# Mutating an antibody Fv against a DUF2867 domain-containing protein

The target is a DUF2867 domain-containing protein from Alphaproteobacteria, possibly a single domain of it.

Target sequence: MSKVQVLQRPPRKAQILGPVETLSYFDVRALPISRDLTAMQAWNIVMSRPLPGLALAFKIRDAVSSLFGVKKIGGFARSSGKEPVVGEKLDFFLIEGVSQDALILTERDRHLDVMTSITTTDGFLAITSSVVTHNLFGKLYMIPVGIAHKVIVTLMLARVSIALNTPSETLPSR

Starting Fv, numbered sequentially along each chain: VH: EVQLQQSGPELVKPGASVKISCKASGYTSTRSYMNWMKQSPEKSLEWIGEIYPSDGEITDNQKFKAKATLTVDKSSSTAYMQLKSLTSEDSAVYYCARNQMRYWGQGTSVTVSS VL: DIVLTQSPASLAVSLGQRATISCRASESLTGSQPKSLQWYQQKPGQPPKVLIYAATELESGVPARFSGSGSGTDFSLNIHPVEEDDIAMYFCQQLDNLPFTFGGGTKLEIK

Structure prediction before any mutation:
């Protein structure tokens, strides 16, 4: 039985926005995996099983953001067959790095910078998240968002564990 | 199931070099580190270092940096460790291991005799 | 380097009884979640075999009579009930900080 684990350090191959002590938010959650997955394959599995209420969470986030002039996210588009290229967008994220074992995604605005690293090294799928805030609004914004983020990532990884244990599903080839 | 097959025992003279191989079979993945360990005759275990097969990135235990050289041949799923300038203190069993040391090779005995 | 101190160095236990092996780290292994400590069994002429990963998680195929506990600097491996097949060397290893390090080992014998 696979359990989501909380780690204290980024996995080797993950990137973060700076030294941990300088971050406004830092979180690493990992899931043991029995199959050999690329980082992009892992991302596609995570995104192919949307969480209940995720659409509502984006609607709430977008509504709050429009009150403060922040970019809307909208939602996630399903990706298939397209090879990731550094400098292009994956949904609302900018791809800053891609390899077979790491996918580095960012979103930056005037309130905060976000970096998400998806890694599949050493038999673990890990999601490493770091945030640097630029102003008081960013700092206050991250208080509830940080709590929600931990819950969302844990649930997303738990659903990946279920998907990997469902023998009728084919994993994406990449 | 990953299976790691190491090369056979080595009996060598002081000052020589030896190259130990570790071939992964069954489930082969370039997304885990290959680790190397030394076990002395008194049973103490020491981590020598690791190499990442897909990009060749190496992290060494500083104690072994001058002694051991790690390489990998991705096409054959085989990792190598070369030990140089051998002395009697290098007589040990050497292991490769993957997936945070959850899968181990059978070990390679190296005996350095004068 | 993090030094792991195992105790005792040698342990003789009667069949069916409990064996407890201690591993103490010179520095706290990171986090309140002890993910970075592993326990191994090694029989003569064989490589080490992982028993416990993440300090407390039983490796697949390992009998439930093995269990791990602890966090921070103090960790334990428990074997209950001890069986004849458990005669071996036991090692702890930390994967928390480079270089990765091992305990000195504990020899388990049956009285």
């Amino acid at each position: 039985m696979s359990k989501v684990q909380v780690l204290q350090r980024p996995p080797r191959k993950a990137q973060i926005l700076g030294p941990v002590e300088t971050l406004s938010y830092f979180d690493v959650r990992a899931l043991p995996i029995s199959r050999d997955l690329t980082a992009m394959q892992a991302w596609n599995i995570v995104m192919s099983r949307p969480l209940p209420g995720l659409a509502l969470a984006f609607k709430i986030r977008d509504a709050v953001s429009s009150l403060f002039g922040v970019k809307k996210i909208g939602g996630f588009a399903r990706s298939s067959g397209k090879e990731p290229v550094v400098g292009e967008k994956l949904d609302f994220f900018l791809i800053e790095g891609v390899s077979q074992d790491a996918l580095i995604l960012t979103e930056r605005d005037r309130h905060l910078d976000v970096m998400t690293s998806i890694t599949t090294t050493d038999g673990f799928l890990a999601i490493t998240s770091s945030v640097v805030t630029h102003n008081l609004f960013g700092k206050l914004y991250m208080i509830p968002v940080g709590i929600a983020h931990k819950v969302i990532v844990t649930l997303m990884l738990a659903r990946v564990s279920i998907a990997l244990n469902t023998p009728s599903e084919t994993l994406p080839s990449r | 199931e990953v299976q790691l097959q190491q090369s056979g025992p080595e009996l060598v003279k002081p000052g020589a070099s030896v190259k130990i191989s570790c071939k992964a079979s069954g489930y082969t993945s370039t997304r885990s580190y290959m680790n190397w360990m030394k076990q002395s005759p008194e049973k103490s275990l020491e981590w020598i270092g690791e190499i990442y097969p897909s990009d060749g990135e190496i992290t060494d235990n500083q104690k072994f940096k001058a002694k051991a050289t790690l390489t990998v041949d991705k096409s054959s799923s085989t990792a190598y460790m070369q030990l140089k300038s051998l002395t009697s203190e290098d007589s040990a069993v050497y292991y490769c291991a993957r997936n945070q040391m959850r899968y181990w090779g059978q070990g390679t005995s190296v005996t350095v005799s004068s | 380097d993090i030094v792991l101190t195992q105790s005792p160095a040698s342990l003789a236990v009667s069949l069916g009884q409990r064996a407890t092996i201690s591993c103490r780290a010179s520095e706290s292994l990171t986090g309140s979640q002890p993910k970075s400590l592993q326990w191994y069994q090694q029989k003569p002429g064989q490589p080490p075999k992982v028993l416990i990963y993440a300090a407390t998680e039983l490796e697949s195929g390992v009998p439930a009579r093995f269990s791990g506990s602890g966090s921070g600097t103090d960790f334990s491996l428990n074997i209950h009930p001890v069986e004849e097949d458990d005669i071996a060397m036991y090692f702890c290893q930390q994967l928390d900080n480079l270089p990765f390090t091992f305990g000195g080992g504990t020899k388990l014998e049956i009285k």

All structures and binding effects described here come from computation, and none has been measured.

## The heavy chain's first loop

The first candidate carries heavy Y33F, in CDR-H1, and its predicted affinity is essentially unchanged. Tyrosine rests against target R12 and hydrogen-bonds through its backbone to target D122. Phenylalanine does both as well, which suggests that the hydroxyl contributes little. The starting design remains the incumbent.

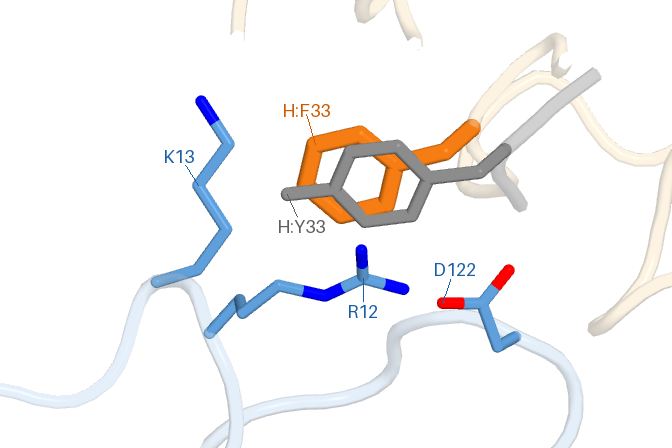
Heavy Y33F is shown with target R12, K13 and D122, with the old side chain in gray, the new one in orange and the target's residues in blue. Dashes in these pictures mark polar contacts in a single prediction; the discussion ignores those that don't recur across predictions.

With heavy T30N, in the same loop, the modelled interaction gets stronger. Threonine only grazes target Q100, and asparagine makes no lasting contact with the target, while the neighbouring heavy R31 stops packing against target L37. These contacts do not explain the gain. The candidate becomes the incumbent.

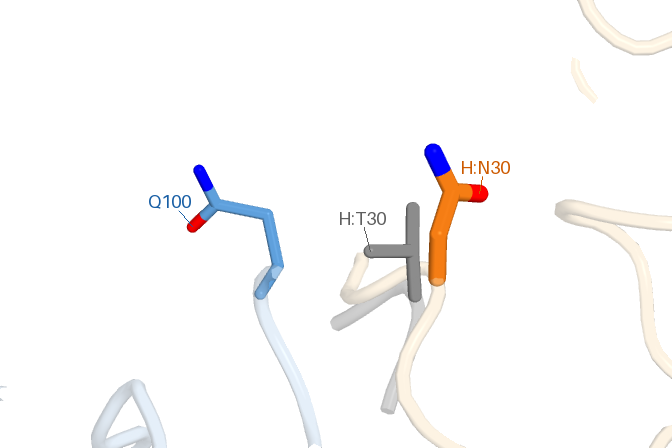
Heavy T30N is shown beside target Q100.

## Light CDR-L1 and the heavy-chain contacts with R12 and K13

Heavy Y52N in CDR-H2 is paired with light P34L in CDR-L1, and predicted affinity falls sharply. In the incumbent, heavy Y52 lies against target K13, D101 and T121 and hydrogen-bonds to D101, while light P34 sits on the hydrophobic target residues L7 and F124. The candidate cannot be placed reliably on the target. Asparagine lacks tyrosine's reach and broad face, and leucine removes proline's restraint on the loop, so either mutation could be responsible. Neither is kept.

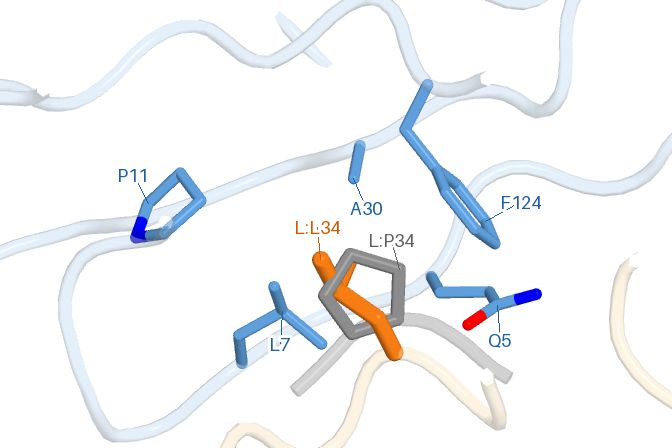
Light P34L is shown among target Q5, L7, P11, A30 and F124.

The next candidate combines heavy Y33V with light S32T, and the modelled interaction gets much weaker. Heavy Y33 had been lying against target R12, and light S32 against target R9, but now no dependable binding geometry emerges. Valine probably cannot replace the flat aromatic surface that tyrosine and phenylalanine offer an arginine. Threonine's extra methyl group might also crowd CDR-L1, and the two effects cannot be separated here. The incumbent stands.

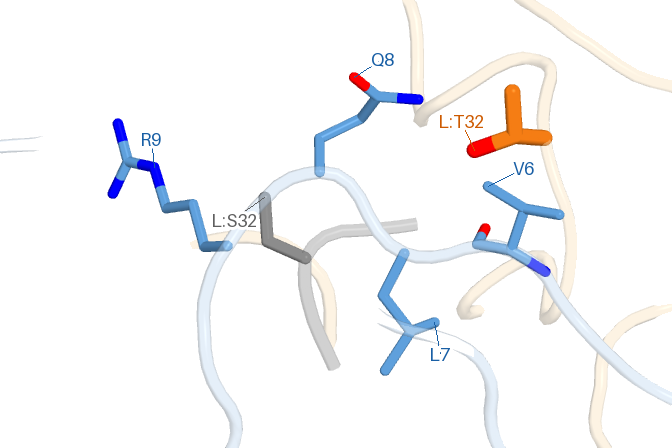
Light S32T, laid onto the earlier design's pose, is shown with target V6, L7, Q8 and R9.

Light K35R, also in CDR-L1, raises predicted affinity. Both lysine and arginine lie against target F124, but arginine's planar, positively charged guanidinium group may suit the aromatic ring better. Contacts also appear elsewhere: the backbone of light P34 hydrogen-bonds to target Q5, and heavy Y27 meets target R35. The benefit may therefore come partly from a small adjustment of the whole fit. This candidate takes over as the incumbent.

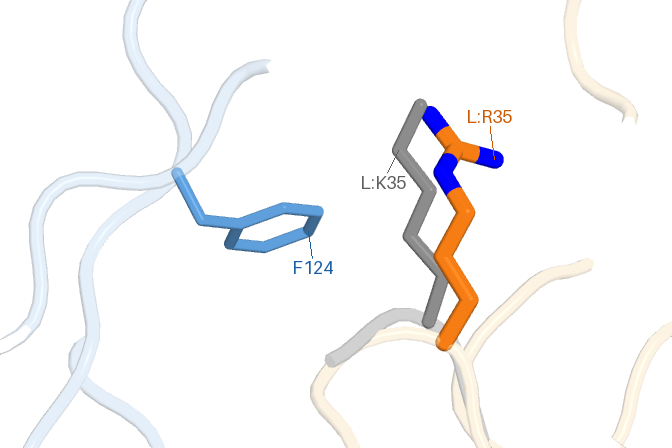
Light K35R is shown next to target F124.

When heavy E50I in CDR-H2 is combined with light R35M, predicted affinity drops steeply. The incumbent's heavy E50 forms a salt bridge with target R12, and its light R35 rests on target F124. The candidate has no trustworthy modelled complex. Isoleucine cannot pair with the charge of R12, and methionine, though long, brings no positive charge to the ring of F124. Either loss could matter, and both mutations are discarded.

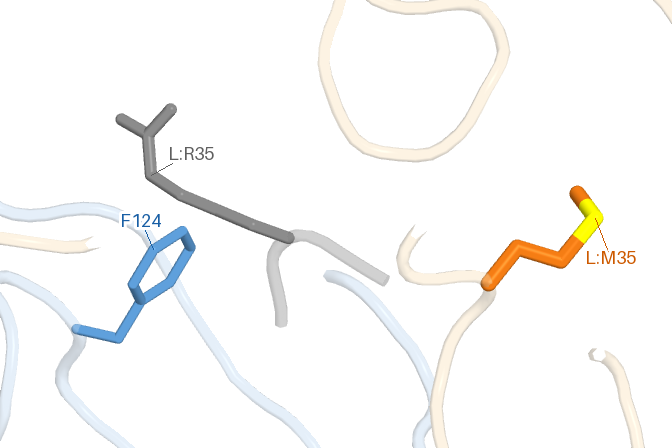
Light R35M, laid onto the earlier design's pose, is shown with target F124.

Light G31F leaves the modelled interaction about as strong as before. Glycine makes a backbone-to-backbone hydrogen bond with target Q8. With phenylalanine that bond disappears and the residue only brushes target L7 and Q8, while heavy Y27 gains a hydrogen bond to the backbone of target R35. The changes may offset each other, and the large ring finds little surface to cover. The incumbent keeps its glycine.

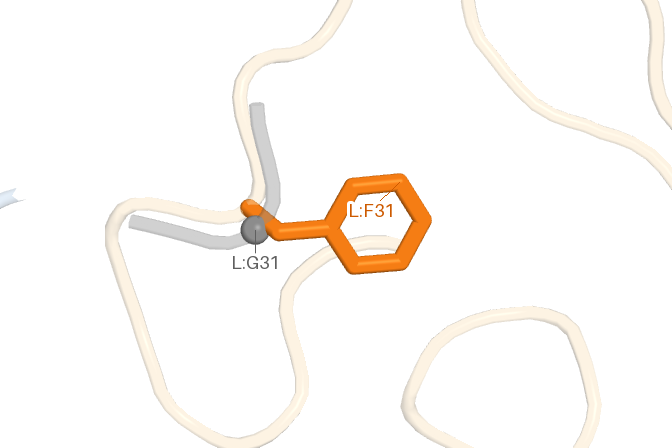
Light G31F is shown with no target residue close enough to be drawn.

## CDR-H2 and the third loops

Predicted affinity falls with heavy S54F, in CDR-H2. Serine has only slight contact with target D101, whereas phenylalanine settles against target Q100, and heavy Y27 loses its contact with target R35. A bulky hydrophobic ring may be a poor match for this polar target loop, and may shift the heavy chain as it is accommodated. The mutation is dropped despite the new contact.

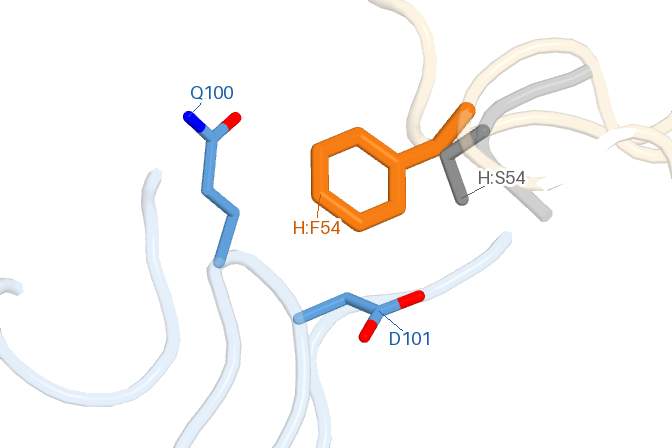
Heavy S54F is shown with target Q100 and D101.

Heavy E57Q, further along CDR-H2, makes no appreciable difference to predicted affinity. The glutamate's salt bridge with target K13 becomes a hydrogen bond from glutamine. A neutral polar partner seems sufficient, perhaps because heavy D55 also offers K13 a negative charge. The incumbent is retained with its glutamate.

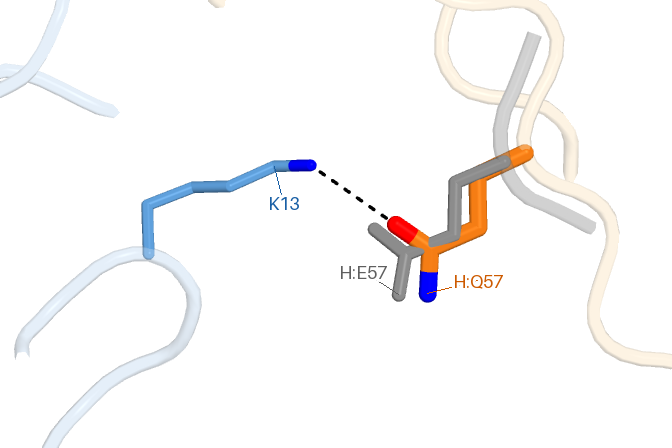
Heavy E57Q is shown facing target K13.

Heavy Q100L in CDR-H3 arrives together with light L98F in CDR-L3, and the modelled interaction gets stronger. Heavy L100 sits against target D122, as the glutamine did, so that contact apparently needs no polar side chain. Light L98 has no persistent contact with the target, while phenylalanine just reaches target R12. Better nonpolar filling at either position is plausible, but the contacts change little and neither mutation is tested alone. Both pass into the new incumbent.

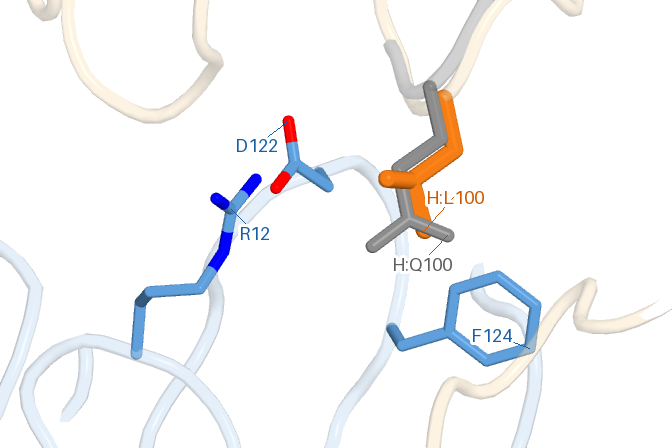
Heavy Q100L is shown with target R12, D122 and F124.

## CDR-H1, the R12 site and the light-chain rim

A candidate with heavy R31N and heavy Y33E shows a large fall in predicted affinity. In the incumbent, heavy R31 forms a salt bridge with target D36, hydrogen-bonds to the backbone of target L37, and lies along target L37, T38 and D101. Its backbone also bonds to that of target D122, beside the contacts of heavy Y33 with target R12 and D122. The candidate's position on the target is unresolved. Asparagine has neither the length nor the charge to take over arginine's side-chain contacts, but the simultaneous loss of the ring prevents assigning the fall to it. The pair is set aside.

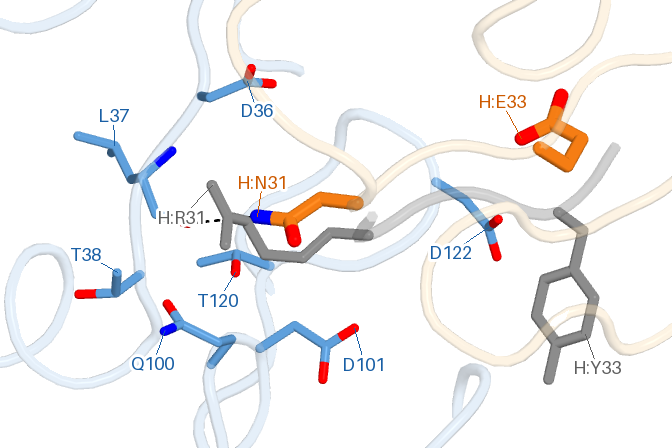
Heavy R31N and Y33E are shown with target D36, L37, T38, Q100, D101, T120 and D122.

Heavy S32F, between those two positions, weakens the modelled interaction. Serine makes marginal contact with target D122, while phenylalanine presses against target D122 and G123, and heavy Y52 gains contact with target T121. However, heavy R31 loses its packing against target L37, heavy N99 leaves target D122, and light N97 loses a hydrogen bond to target R9. The ring may act as a wedge at this tight turn, disturbing both chains. Serine stays in the incumbent.

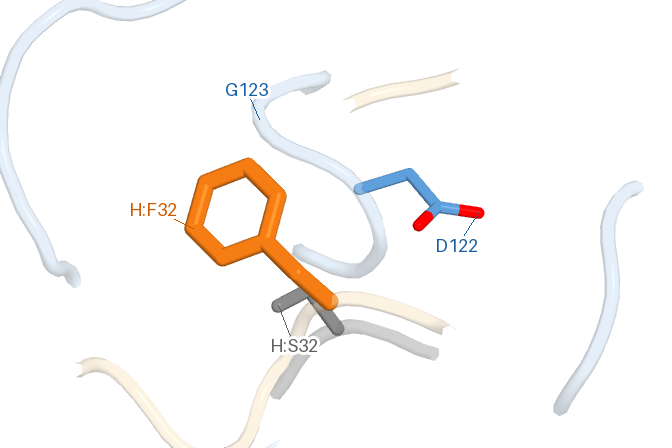
Heavy S32F is shown against target D122 and G123.

With heavy E50P and the framework mutation light Y53N, the modelled interaction becomes far weaker. The salt bridge from heavy E50 to target R12 gives way to a glancing contact from proline. Light Y53 had been skimming target Q5, P32 and F124, and asparagine holds none of these contacts. Also lost are the packing of heavy R31 against target L37, that of heavy N99 against target D122, and the backbone bond from light P34 to target Q5.

Both candidates lacking heavy E50 fare much worse, which is consistent with an important salt bridge. Each carries a second mutation, however, and proline may also distort the backbone. The incumbent is unchanged.

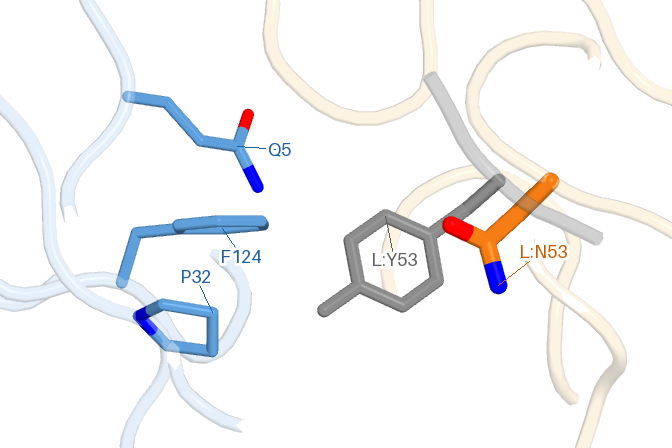
Light Y53N is shown with target Q5, P32 and F124.

Heavy Y33E is then tried alone, and predicted affinity falls a long way. Where tyrosine lay against target R12 and bonded through its backbone to target D122, glutamate yields no credible arrangement of the complex. It could in principle pair with R12, but it removes the ring and brings a negative charge near target D122 and heavy E50. Together with the phenylalanine and valine candidates, this suggests that the position needs an aromatic face. It also shows that the earlier fall with heavy R31N could have arisen from Y33E alone. Tyrosine is kept.

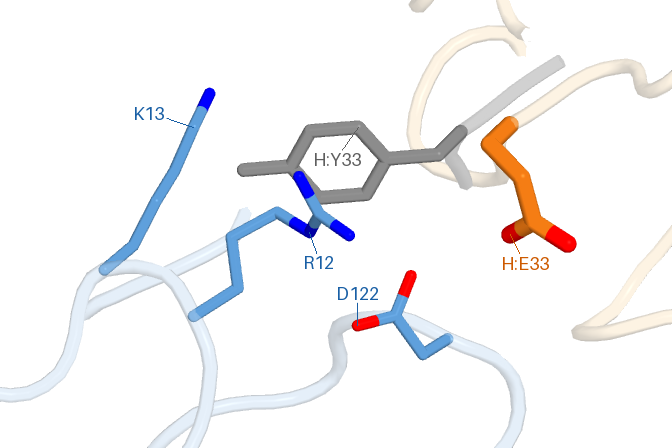
Heavy Y33E is shown with target R12, K13 and D122.

For light T30L, in CDR-L1, predicted affinity holds roughly steady. Threonine and leucine each make only fleeting contact with target Q8, so this peripheral position probably gives a larger hydrophobic side chain little to bury. The mutation is not adopted.

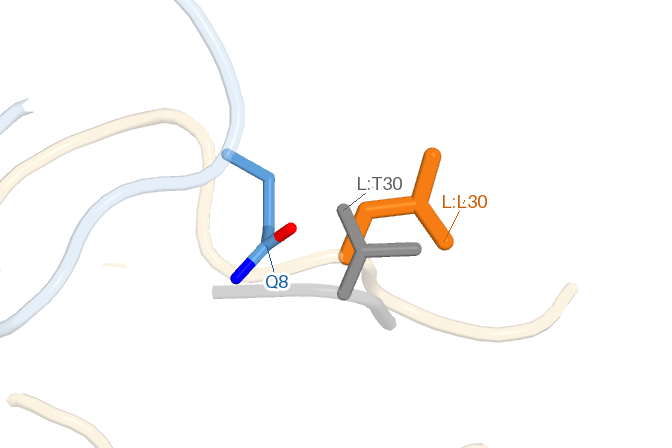
Light T30L is shown near target Q8.

## The resulting interface

The best design overall carries heavy T30N and Q100L with light K35R and L98F. Its predicted affinity is far higher than that of the starting Fv, and its interface is modelled with confidence.

Final sequence: VH: EVQLQQSGPELVKPGASVKISCKASGYTSNRSYMNWMKQSPEKSLEWIGEIYPSDGEITDNQKFKAKATLTVDKSSSTAYMQLKSLTSEDSAVYYCARNLMRYWGQGTSVTVSS VL: DIVLTQSPASLAVSLGQRATISCRASESLTGSQPRSLQWYQQKPGQPPKVLIYAATELESGVPARFSGSGSGTDFSLNIHPVEEDDIAMYFCQQLDNFPFTFGGGTKLEIK

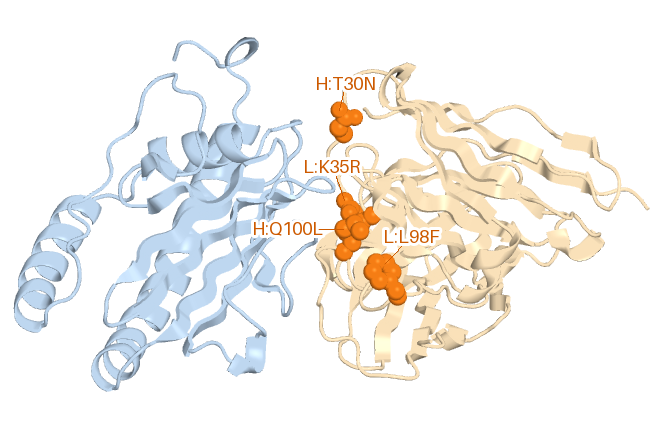
The whole final complex is shown with the target in pale blue, the binder in pale orange and the side chains that differ from the start as orange spheres.

## What the target asks of a binder

The predictions favor a heavy chain that complements the target's charged loops. The clearest requirement is an aromatic residue at heavy 33, either tyrosine or phenylalanine, against target R12. Heavy E50 pairs with that same arginine, heavy Y52 spans target K13 and D101, and heavy R31 reaches the acidic target D36. These three appear worth keeping, although each is replaced only alongside another mutation. Target K13 is met by heavy D55 and E57, and glutamine serves about as well at heavy 57.

On the light chain, the predictions favor arginine over lysine at position 35, against target F124, with light P34 covering target L7 and F124. Light S32, D96 and N97 hydrogen-bond to target R9, and light E57 forms a salt bridge with target K3, though none is tested by itself. Heavy N30 is favored for reasons the contacts do not reveal, and heavy L100 and light F98 are supported only as a pair.

The changes to avoid are an acidic residue in place of the ring at heavy 33, probably a small aliphatic one there too, and bulky rings in place of the serines at heavy 32 and 54, where added contact comes with lower predicted affinity. Larger hydrophobic side chains at light 30 and 31 are tolerated but bring no predicted gain.